The binder covered a patch of a Planctomycetota response regulator made up of two helical stretches and their neighboring loops. This surface combined leucine, phenylalanine and isoleucine side chains with several acidic residues and a few basic ones.

Target sequence: MLAKQAAMSRRGTVLLVDDNELFRESLADLLALEGAEICEAANGREALEKAKSRALDLAVLDLNLPDTTGVKVYSEIVRVQPTPCIFMTAEAEAALVDEAFELHPLELLRKPFEIGVFRDLVRRVLFGK

Starting minibinder, 79 residues: SLRKAKKEANDREFGNLYAKRLAERLLRRLAAGEGAEEGETEEEALERAIQNVKDEGHLDAFQMEVFAKRARELVREAQ

Backbone model:
Amino acid sequence: MLAKQAAMSRRGTVLLVDDNELFRESLADLLALEGAEICEAANGREALEKAKSRALDLAVLDLNLPDTTGVKVYSEIVRVQPTPCIFMTAEAEAALVDEAFELHPLELLRKPFEIGVFRDLVRRVLFGK
Amino acid sequence: SLRKAKKEANDREFGNLYAKRLAERLLRRLAAGEGAEEGETEEEALERAIQNVKDEGHLDAFQMEVFAKRARELVREAQ
């Protein structure tokens, strides 16, 4: 009984970092419908503040942010807590992509990506499905 | 195979939902006056915003069509 109730009450927490508010909020809505708990950030500084204040189960990071790169943000997140990540990018220089892969992300998704593929990946990470 | 076809149909449905949700959020922003330019009609503001979303590359061509159709429907319904 207690284990079932604890499992039903737990949500996987995703940090979602992208400076495009319309895209980010819309994607967060879809993940919330899947049962995820979403922390949103518009830039690297906000992302790190939230990583220091909350336990995270997944980080989803745009590689290009207004104040820094997703690679630098993720490097700092893992110093605070171990967290798997998914990187997103619309455009990225080859060097930045190479740096991203050296951090061993679960996936690097090029925009536009299929939202169903993204949903399935997040579901597998958070809920084992 | 059947499994592959079923997955592809499910992925397409989820992509359509995503595009429609993005259209709904766009409408809320337009209704709040975000990005409004002086002298623009509501229809002109909508079409400019749709073009901006297309140019930003967040949606593929199919999703973009679903998004634009939904956004235009929402504006007409708000009349």
């Amino acid at each position: 009984m207690l284990a079932k109730q604890a499992a039903m009450s737990r949500r996987g927490t995703v940090l979602l970092v992208d400076d495009n508010e319309l895209f980010r909020e819309s994607l967060a809505d879809l993940l919330a419908l899947e049962g995820a708990e979403i922390c949103e950030a518009a830039n690297g500084r906000e992302a790190l503040e939230k990583a220091k204040s909350r336990a995270l189960d997944l980080a989803v990071l745009d590689l290009n942010l207004p104040d820094t790169t997703g690679v630098k943000v993720y490097s700092e997140i893992v110093r605070v807590q171990p967290t798997p990540c998914i990187f997103m990018t619309a455009e990225a220089e080859a060097a930045l992509v190479d740096e991203a892969f050296e951090l061993h992300p679960l996936e690097l998704l090029r925009k536009p990506f299929e939202i169903g593929v993204f949903r399935d990946l997040v579901r597998r990470v958070l809920f084992g499905k | 195979s059947l499994r592959k076809a079923k997955k592809e149909a499910n992925d397409r449905e989820f992509g359509n939902l995503y595009a429609k949700r993005l259209a709904e959020r766009l409408l809320r922003r337009l209704a709040a006056g975000e990005g409004a330019e002086e002298g623009e009609t509501e229809e002109e503001a909508l079409e400019r915003a749709i073009q901006n979303v297309k140019d930003e590359g967040h949606l593929d061509a199919f999703q973009m069509e679903v998004f634009a159709k939904r956004a235009r429907e929402l504006v007409r319904e708000a009349q």

All structures, and all verdicts on whether binding rose, fell or held steady, came from computation rather than measurement. A script chose the substitutions and applied them to the incumbent, the best design so far. The starting design had no reliable placement on the target.

## Mutant 1: F14M

F14M, in the binder's first helix, made neither a better nor a poorer predicted binder and was dropped. With either the aromatic ring or the flexible methionine, the complex was too uncertain for contacts to be compared.

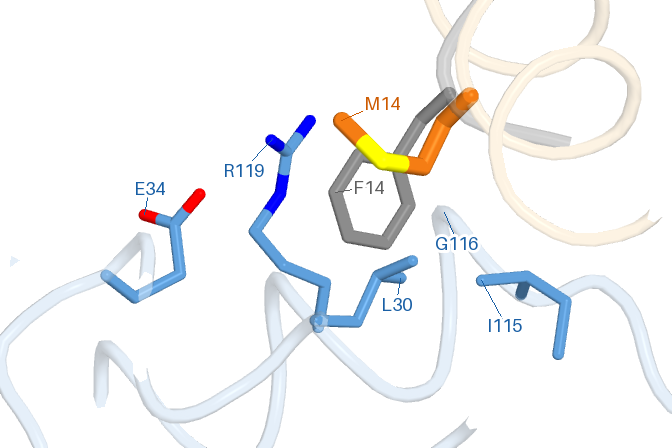
F14M, with the old side chain in gray, the new one in orange, and target L30, E34, I115, G116 and R119 in blue. Dashes in these pictures mark polar contacts in a single prediction; some don't hold up in repeat predictions, and the text doesn't count them.

## Mutant 2: R21M

R21M, also in the first helix, gave a better predicted binder, which became the incumbent. The design now had a defined pose, with M21 lying against target D29, L30 and L33. An uncharged, greasy side chain plausibly suited the two leucines in this arrangement.

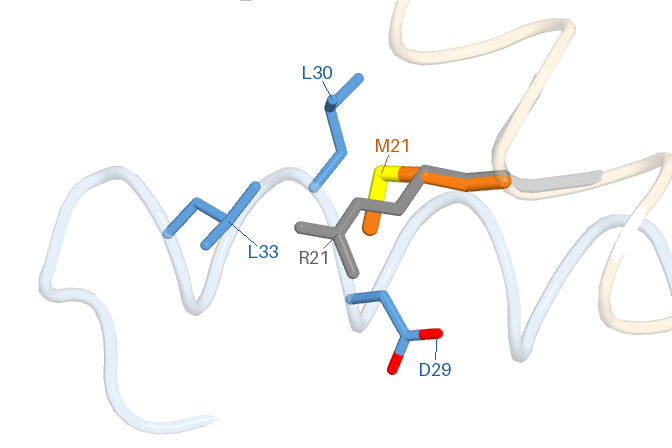
R21M beside target D29, L30 and L33.

## Mutant 3: L17F, R25P, D60N

Combining first-helix L17F and R25P with loop substitution D60N produced a far poorer predicted binder, which was discarded. Binder L17 had touched target L30, R25 had formed salt bridges with target E25 and D29, and D60 had sat near the like-charged target E114. No dependable pose remained. Proline removes the charge and tends to break helices, making it a likely culprit, though it was not tested alone.

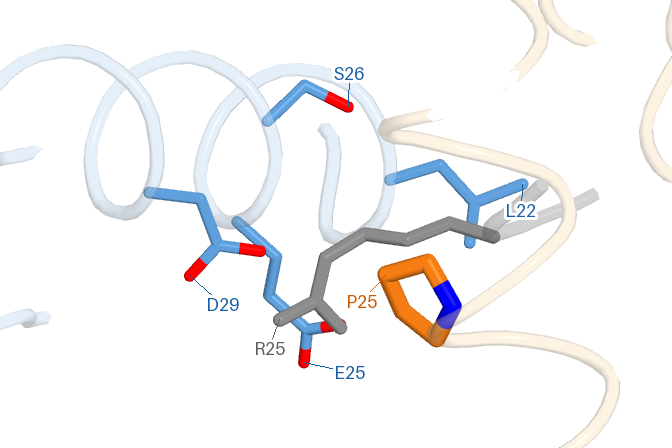
R25P with target L22, E25, S26 and D29.

## Mutant 4: E42I

Predicted binding was essentially unchanged by E42I, in the second helix, and the incumbent stayed. Neither side chain engaged the target consistently. Elsewhere, binder R25 lost contact with target S26 and binder D60 moved clear of target E114, with no evident net effect.

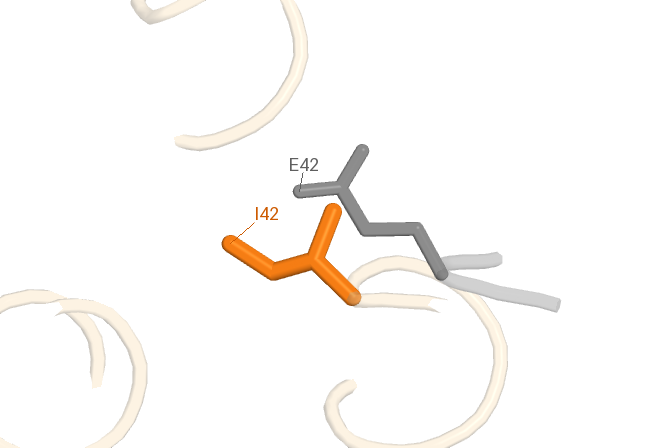
E42I, with no target residue near enough to be drawn.

## Mutant 5: F14Y, R29K

The first-helix pair F14Y and R29K yielded a better predicted binder, and both were carried forward. Y14 kept the ring's contacts with target L30, E34, I115 and R119 and added a hydrogen bond to E34. K29 preserved the salt bridges to target E21 and E25. The new hydrogen bond may have helped, but the two substitutions were not separated.

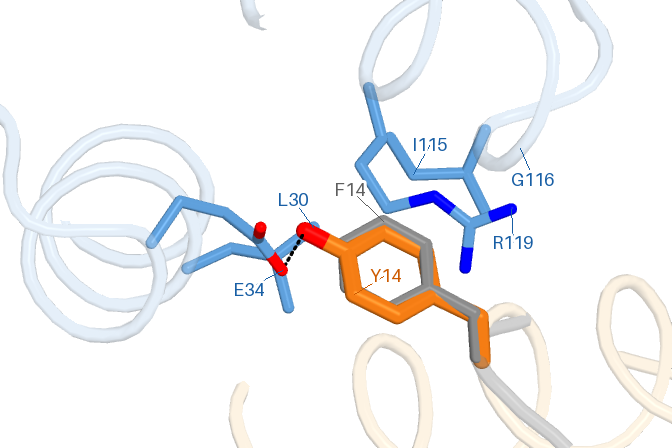
F14Y among target L30, E34, I115, G116 and R119.

## Mutant 6: M21R

The reversion M21R made a poorer predicted binder and was not kept. Where methionine had nestled against target D29, L30 and L33, arginine only grazed target S26, L30 and L33. Binder Y14 also lost its hydrogen bond to target E34. In this pose, position 21 seemed to favor nonpolar packing over charge.

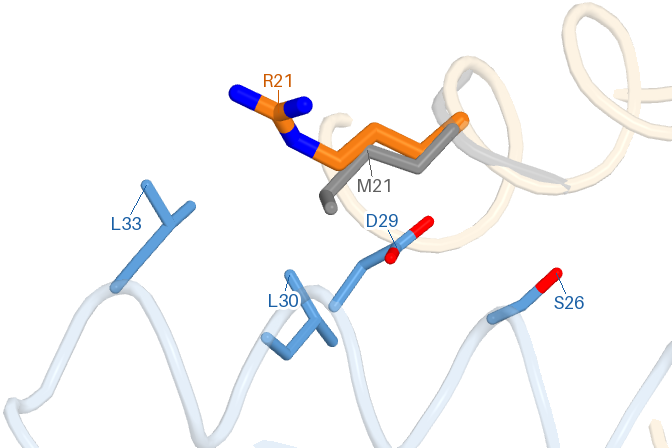
M21R near target S26, D29, L30 and L33.

## Mutant 7: R25T

With R25T alone, the design was a far poorer predicted binder and was set aside. Binder R25 had paired with the acidic target residues E25 and D29, whereas the mutant could not be placed with confidence. Short, neutral threonine cannot form those salt bridges, which suggested that they anchored the helix.

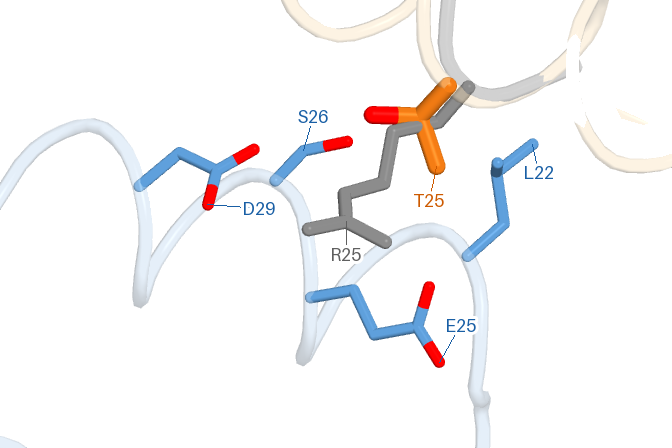
R25T facing target L22, E25, S26 and D29.

## Mutant 8: L17N, Y18R, E56K

L17N and Y18R in the first helix, with E56K in the second, gave a much poorer predicted binder, and none was retained. Binder L17 had rested on target L30, Y18 had covered target F23, S26, L27, L30 and I115, and E56 had hydrogen-bonded to target N20. The mutant had no trustworthy pose. Putting polar and charged groups on a largely hydrophobic patch was probably costly, although each substitution's share was unknown.

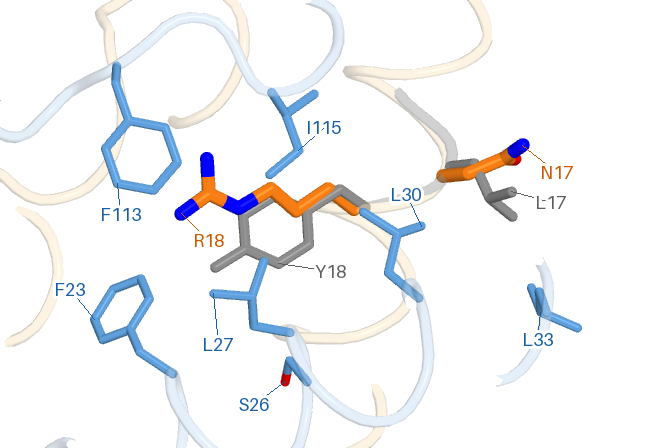
Y18R and L17N laid onto the earlier design's pose, with target F23, S26, L27, L30, L33, F113 and I115.

## Mutant 9: D60S

The loop substitution D60S left a comparable predicted binder and was not adopted. Serine removed a negative charge from beside target E114 and settled against target P112. Any repulsion from the aspartate had apparently mattered little.

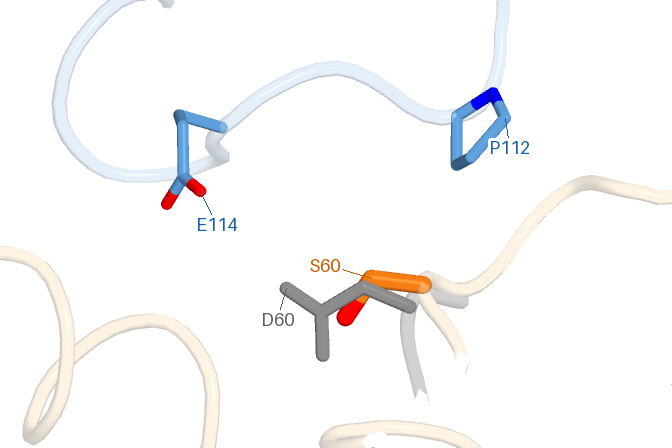
D60S next to target P112 and E114.

## Mutant 10: R28N, G57V

R28N in the first helix and G57V in the loop resulted in a poorer predicted binder, so the incumbent stood. Position 28 lost a glancing contact with target D29. Binder G57 had skimmed target K111 and P112, while V57 pressed on target F23, and binder H58 left F23 for target A90 and P112. Valine may have displaced the histidine, but R28N could also have contributed.

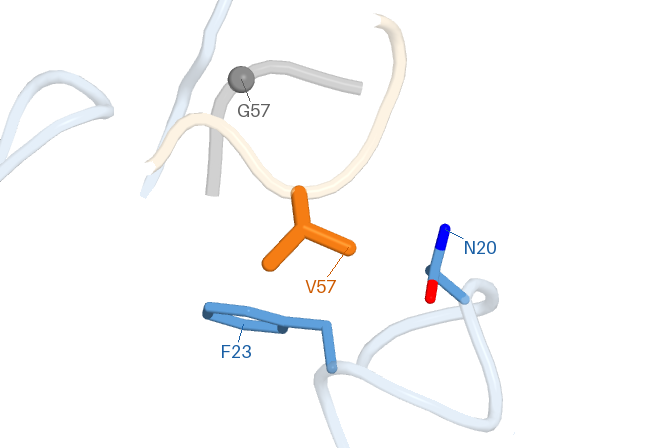
G57V with target N20 and F23, the old binder laid onto the new pose.

## Mutant 11: Y18F, L26V, E56T

Together, Y18F, L26V and E56T made about as good a predicted binder as the incumbent, which remained. F18 met the same target residues as Y18, suggesting that the ring mattered more than its hydroxyl here. First-helix V26 still touched target L22, while T56 only brushed target N20 in place of a hydrogen bond. Binder Y14 gained contact with target G116, and binder L17 lost target L30.

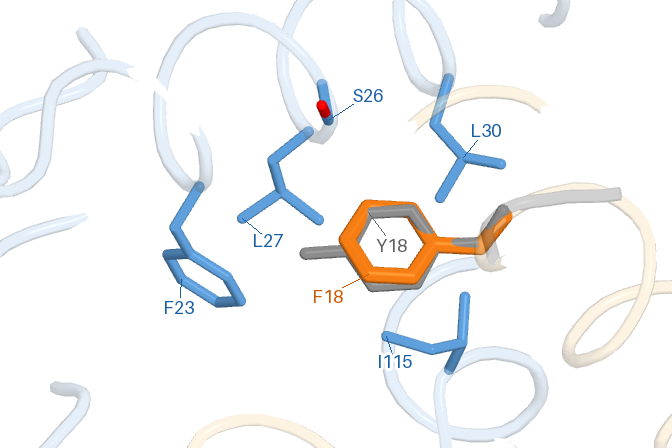
Y18F against target F23, S26, L27, L30 and I115.

## Mutant 12: R25H

R25H led to a far poorer predicted binder and was rejected. The incumbent's salt bridges to target E25 and D29 gave way to an uncertain pose. Histidine is shorter than arginine and mostly neutral, so this result, like those with threonine and proline, pointed to a need for reach and positive charge.

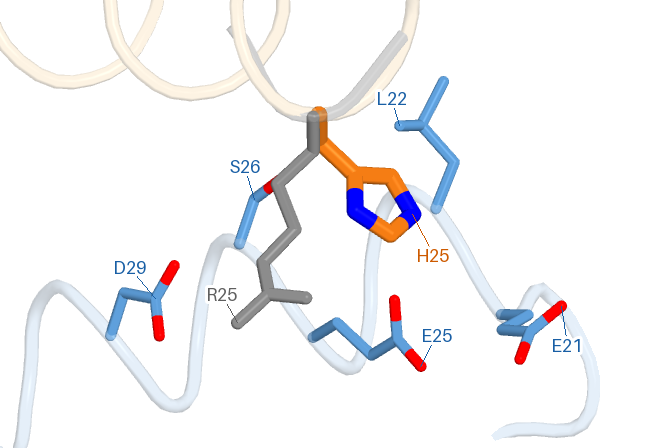
R25H laid onto the earlier design's pose, with target E21, L22, E25, S26 and D29.

## Mutant 13: Y14K

The Y14K mutant was a poorer predicted binder, and tyrosine stayed. Lysine gave up the contacts with target L30, E34 and I115 and lay against target G116 and R119, while binder L17 and Y18 both lost target L30. Removing the ring and bringing a positive charge close to target R119 could each have hurt.

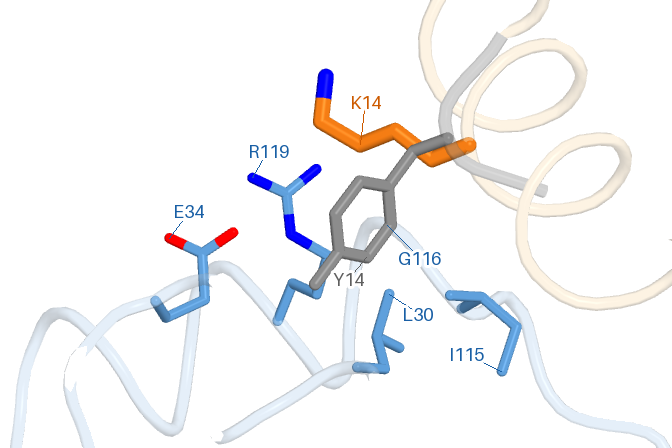
Y14K with target L30, E34, I115, G116 and R119.

## Mutant 14: L59V

L59V, in the loop, produced a better predicted binder that took over as incumbent. Both leucine and valine made only faint contact with target P112. Binder D60 was no longer near target E114, and binder L17 came away from target L30. These contacts did not clearly explain the gain.

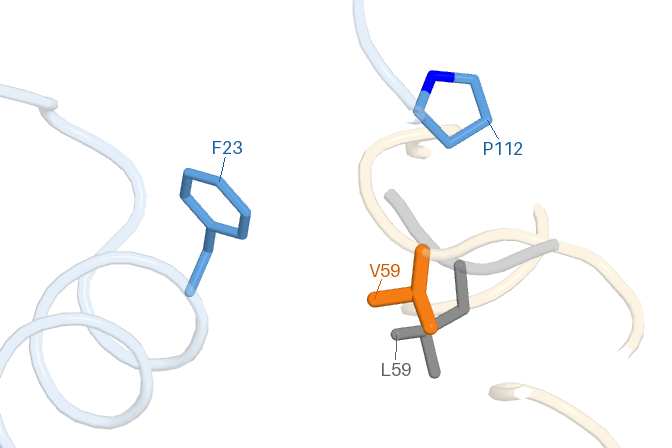
L59V near target F23 and P112.

## Mutant 15: Y14F, M21R

Pairing Y14F with M21R made a far poorer predicted binder, which was dropped. In the incumbent, Y14 had hydrogen-bonded to target E34 and M21 had leaned on target D29, L30 and L33. With the hydroxyl and the methionine both gone, no convincing pose emerged, consistent with their having supported that arrangement.

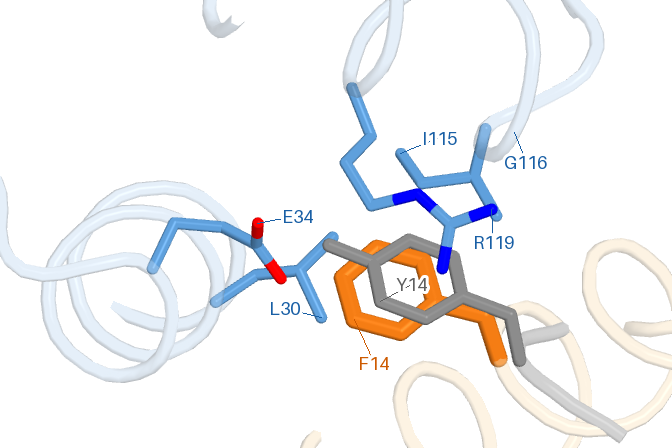
Y14F beside target L30, E34, I115, G116 and R119.

## Mutant 16: Y14F, E24K

Y14F with first-helix E24K gave a much poorer predicted binder, leaving the incumbent in place. F14 still met target L30, I115 and R119 but could not hydrogen-bond to target E34. Position 24 had no lasting target contact with either charge. The lost bond may have contributed, but the contacts hardly accounted for so large a drop.

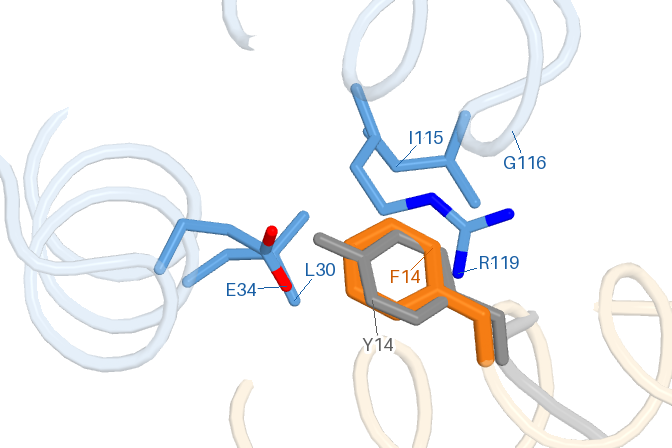
Y14F shown with target L30, E34, I115, G116 and R119.

## Mutant 17: Y14F, M21R, E24K

Y14F, M21R and E24K together made a far better predicted binder, and all three entered the incumbent. The binder shifted on the target. F14 moved onto target F23, S26, L27 and I115, where binder Y18 had sat, and Y18 released target L27 and L30. R21 left the leucines that methionine had touched and formed salt bridges with target E25 and D29, the earlier partners of binder R25. Binder K6 replaced K7 as the partner of target D120, while K7 reached target E114 and binder N10 met target G116.

The first helix thus seemed to have slid by about one turn, supplying similar chemistry from different positions. K24 still had no steady target contact, yet it alone distinguished this mutant from mutant 15, so its effect was presumably indirect. Likewise, only M21R distinguished it from mutant 16. The gain appeared to depend on the combination.

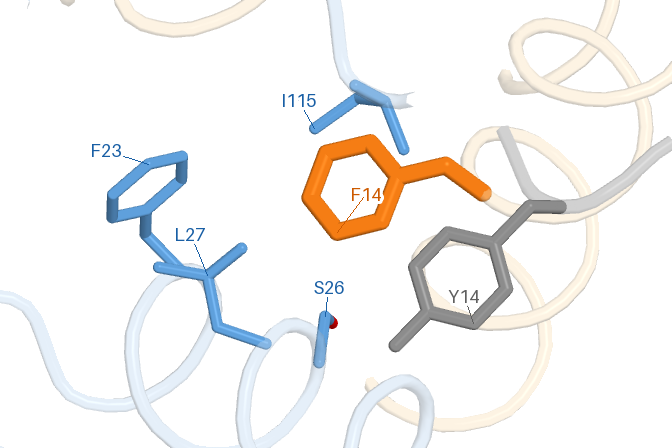
Y14F with target F23, S26, L27 and I115, the old binder laid onto the new pose.

## Mutant 18: L26F, L30R, V59L

First-helix L26F and L30R, with the loop reversion V59L, yielded a better predicted binder and were kept. Binder positions 26 and 30 had no persistent target contact before or after, and position 59 still only grazed target P112. Elsewhere, binder L17 gained target L33, Q63 gained a hydrogen bond to the backbone of target F113, and H58 lost one to target N20. The benefit was probably indirect and could not be assigned to one substitution.

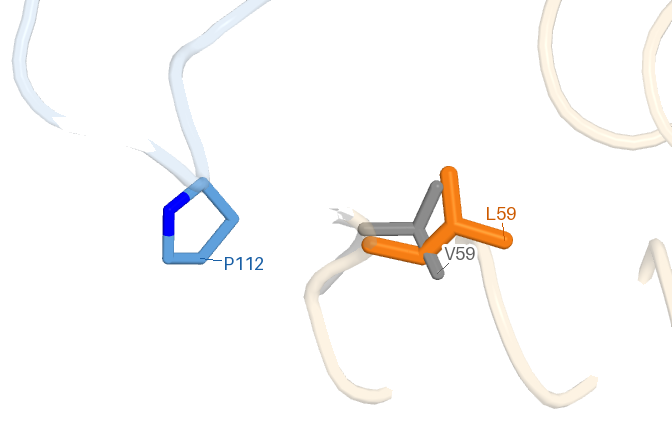
V59L beside target P112.

## The resulting design

Mutant 18 was the best design overall, a far better predicted binder than the start, with a confidently modelled interface.

Final sequence: SLRKAKKEANDREFGNLYAKRLAKRFLRKRAAGEGAEEGETEEEALERAIQNVKDEGHLDAFQMEVFAKRARELVREAQ

It differed from the start only by E24K, L26F, R29K and L30R. None of these was among the final interface contacts, which suggested that they helped side chains already present settle onto the target.

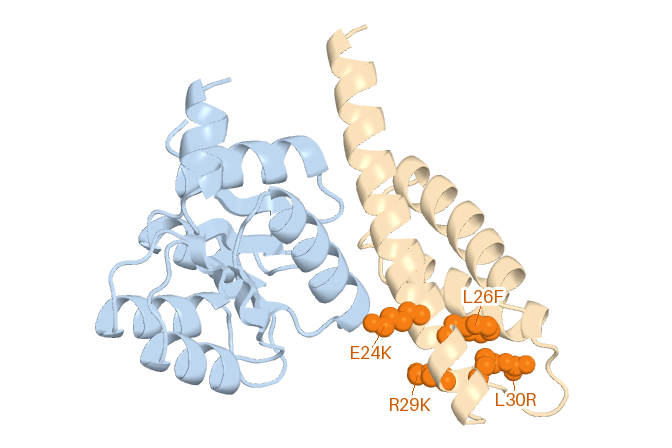
The final complex, with the target in pale blue, the binder in pale orange and side chains that differ from the start as orange spheres.

The predictions favored a helix presenting aromatic rings to the target's hydrophobic patch. Binder F14 covered target F23, L27 and I115, while Y18 lay on target L22, F23 and S26 and hydrogen-bonded to the F23 backbone. Leucines extended this face, with binder L17 on target L30 and L33 and binder L22 on target L22. Alongside, long positive side chains suited the acidic edge: binder R21 paired with target E25 and D29, and binder R25 with target E21.

Complementary charges and polar groups completed the modelled interface. Binder K6 and E13 formed salt bridges with target D120 and R119, respectively. Binder N10 and E56 hydrogen-bonded to target R119 and N20, and binder D11 and Q63 to the backbones of target I115 and F113. In the loop, binder H58 rested on target N20, F23 and K111, and D60 on target P112.

Judged mainly in the earlier pose, the predictions disfavored short or neutral residues at binder position 25, lysine at 14, and combinations that put polar or charged residues at 17 and 18 or valine at 57. The preference at position 21 depended on the pose: methionine where it faced the target's leucines, and arginine where it could reach the acidic pair.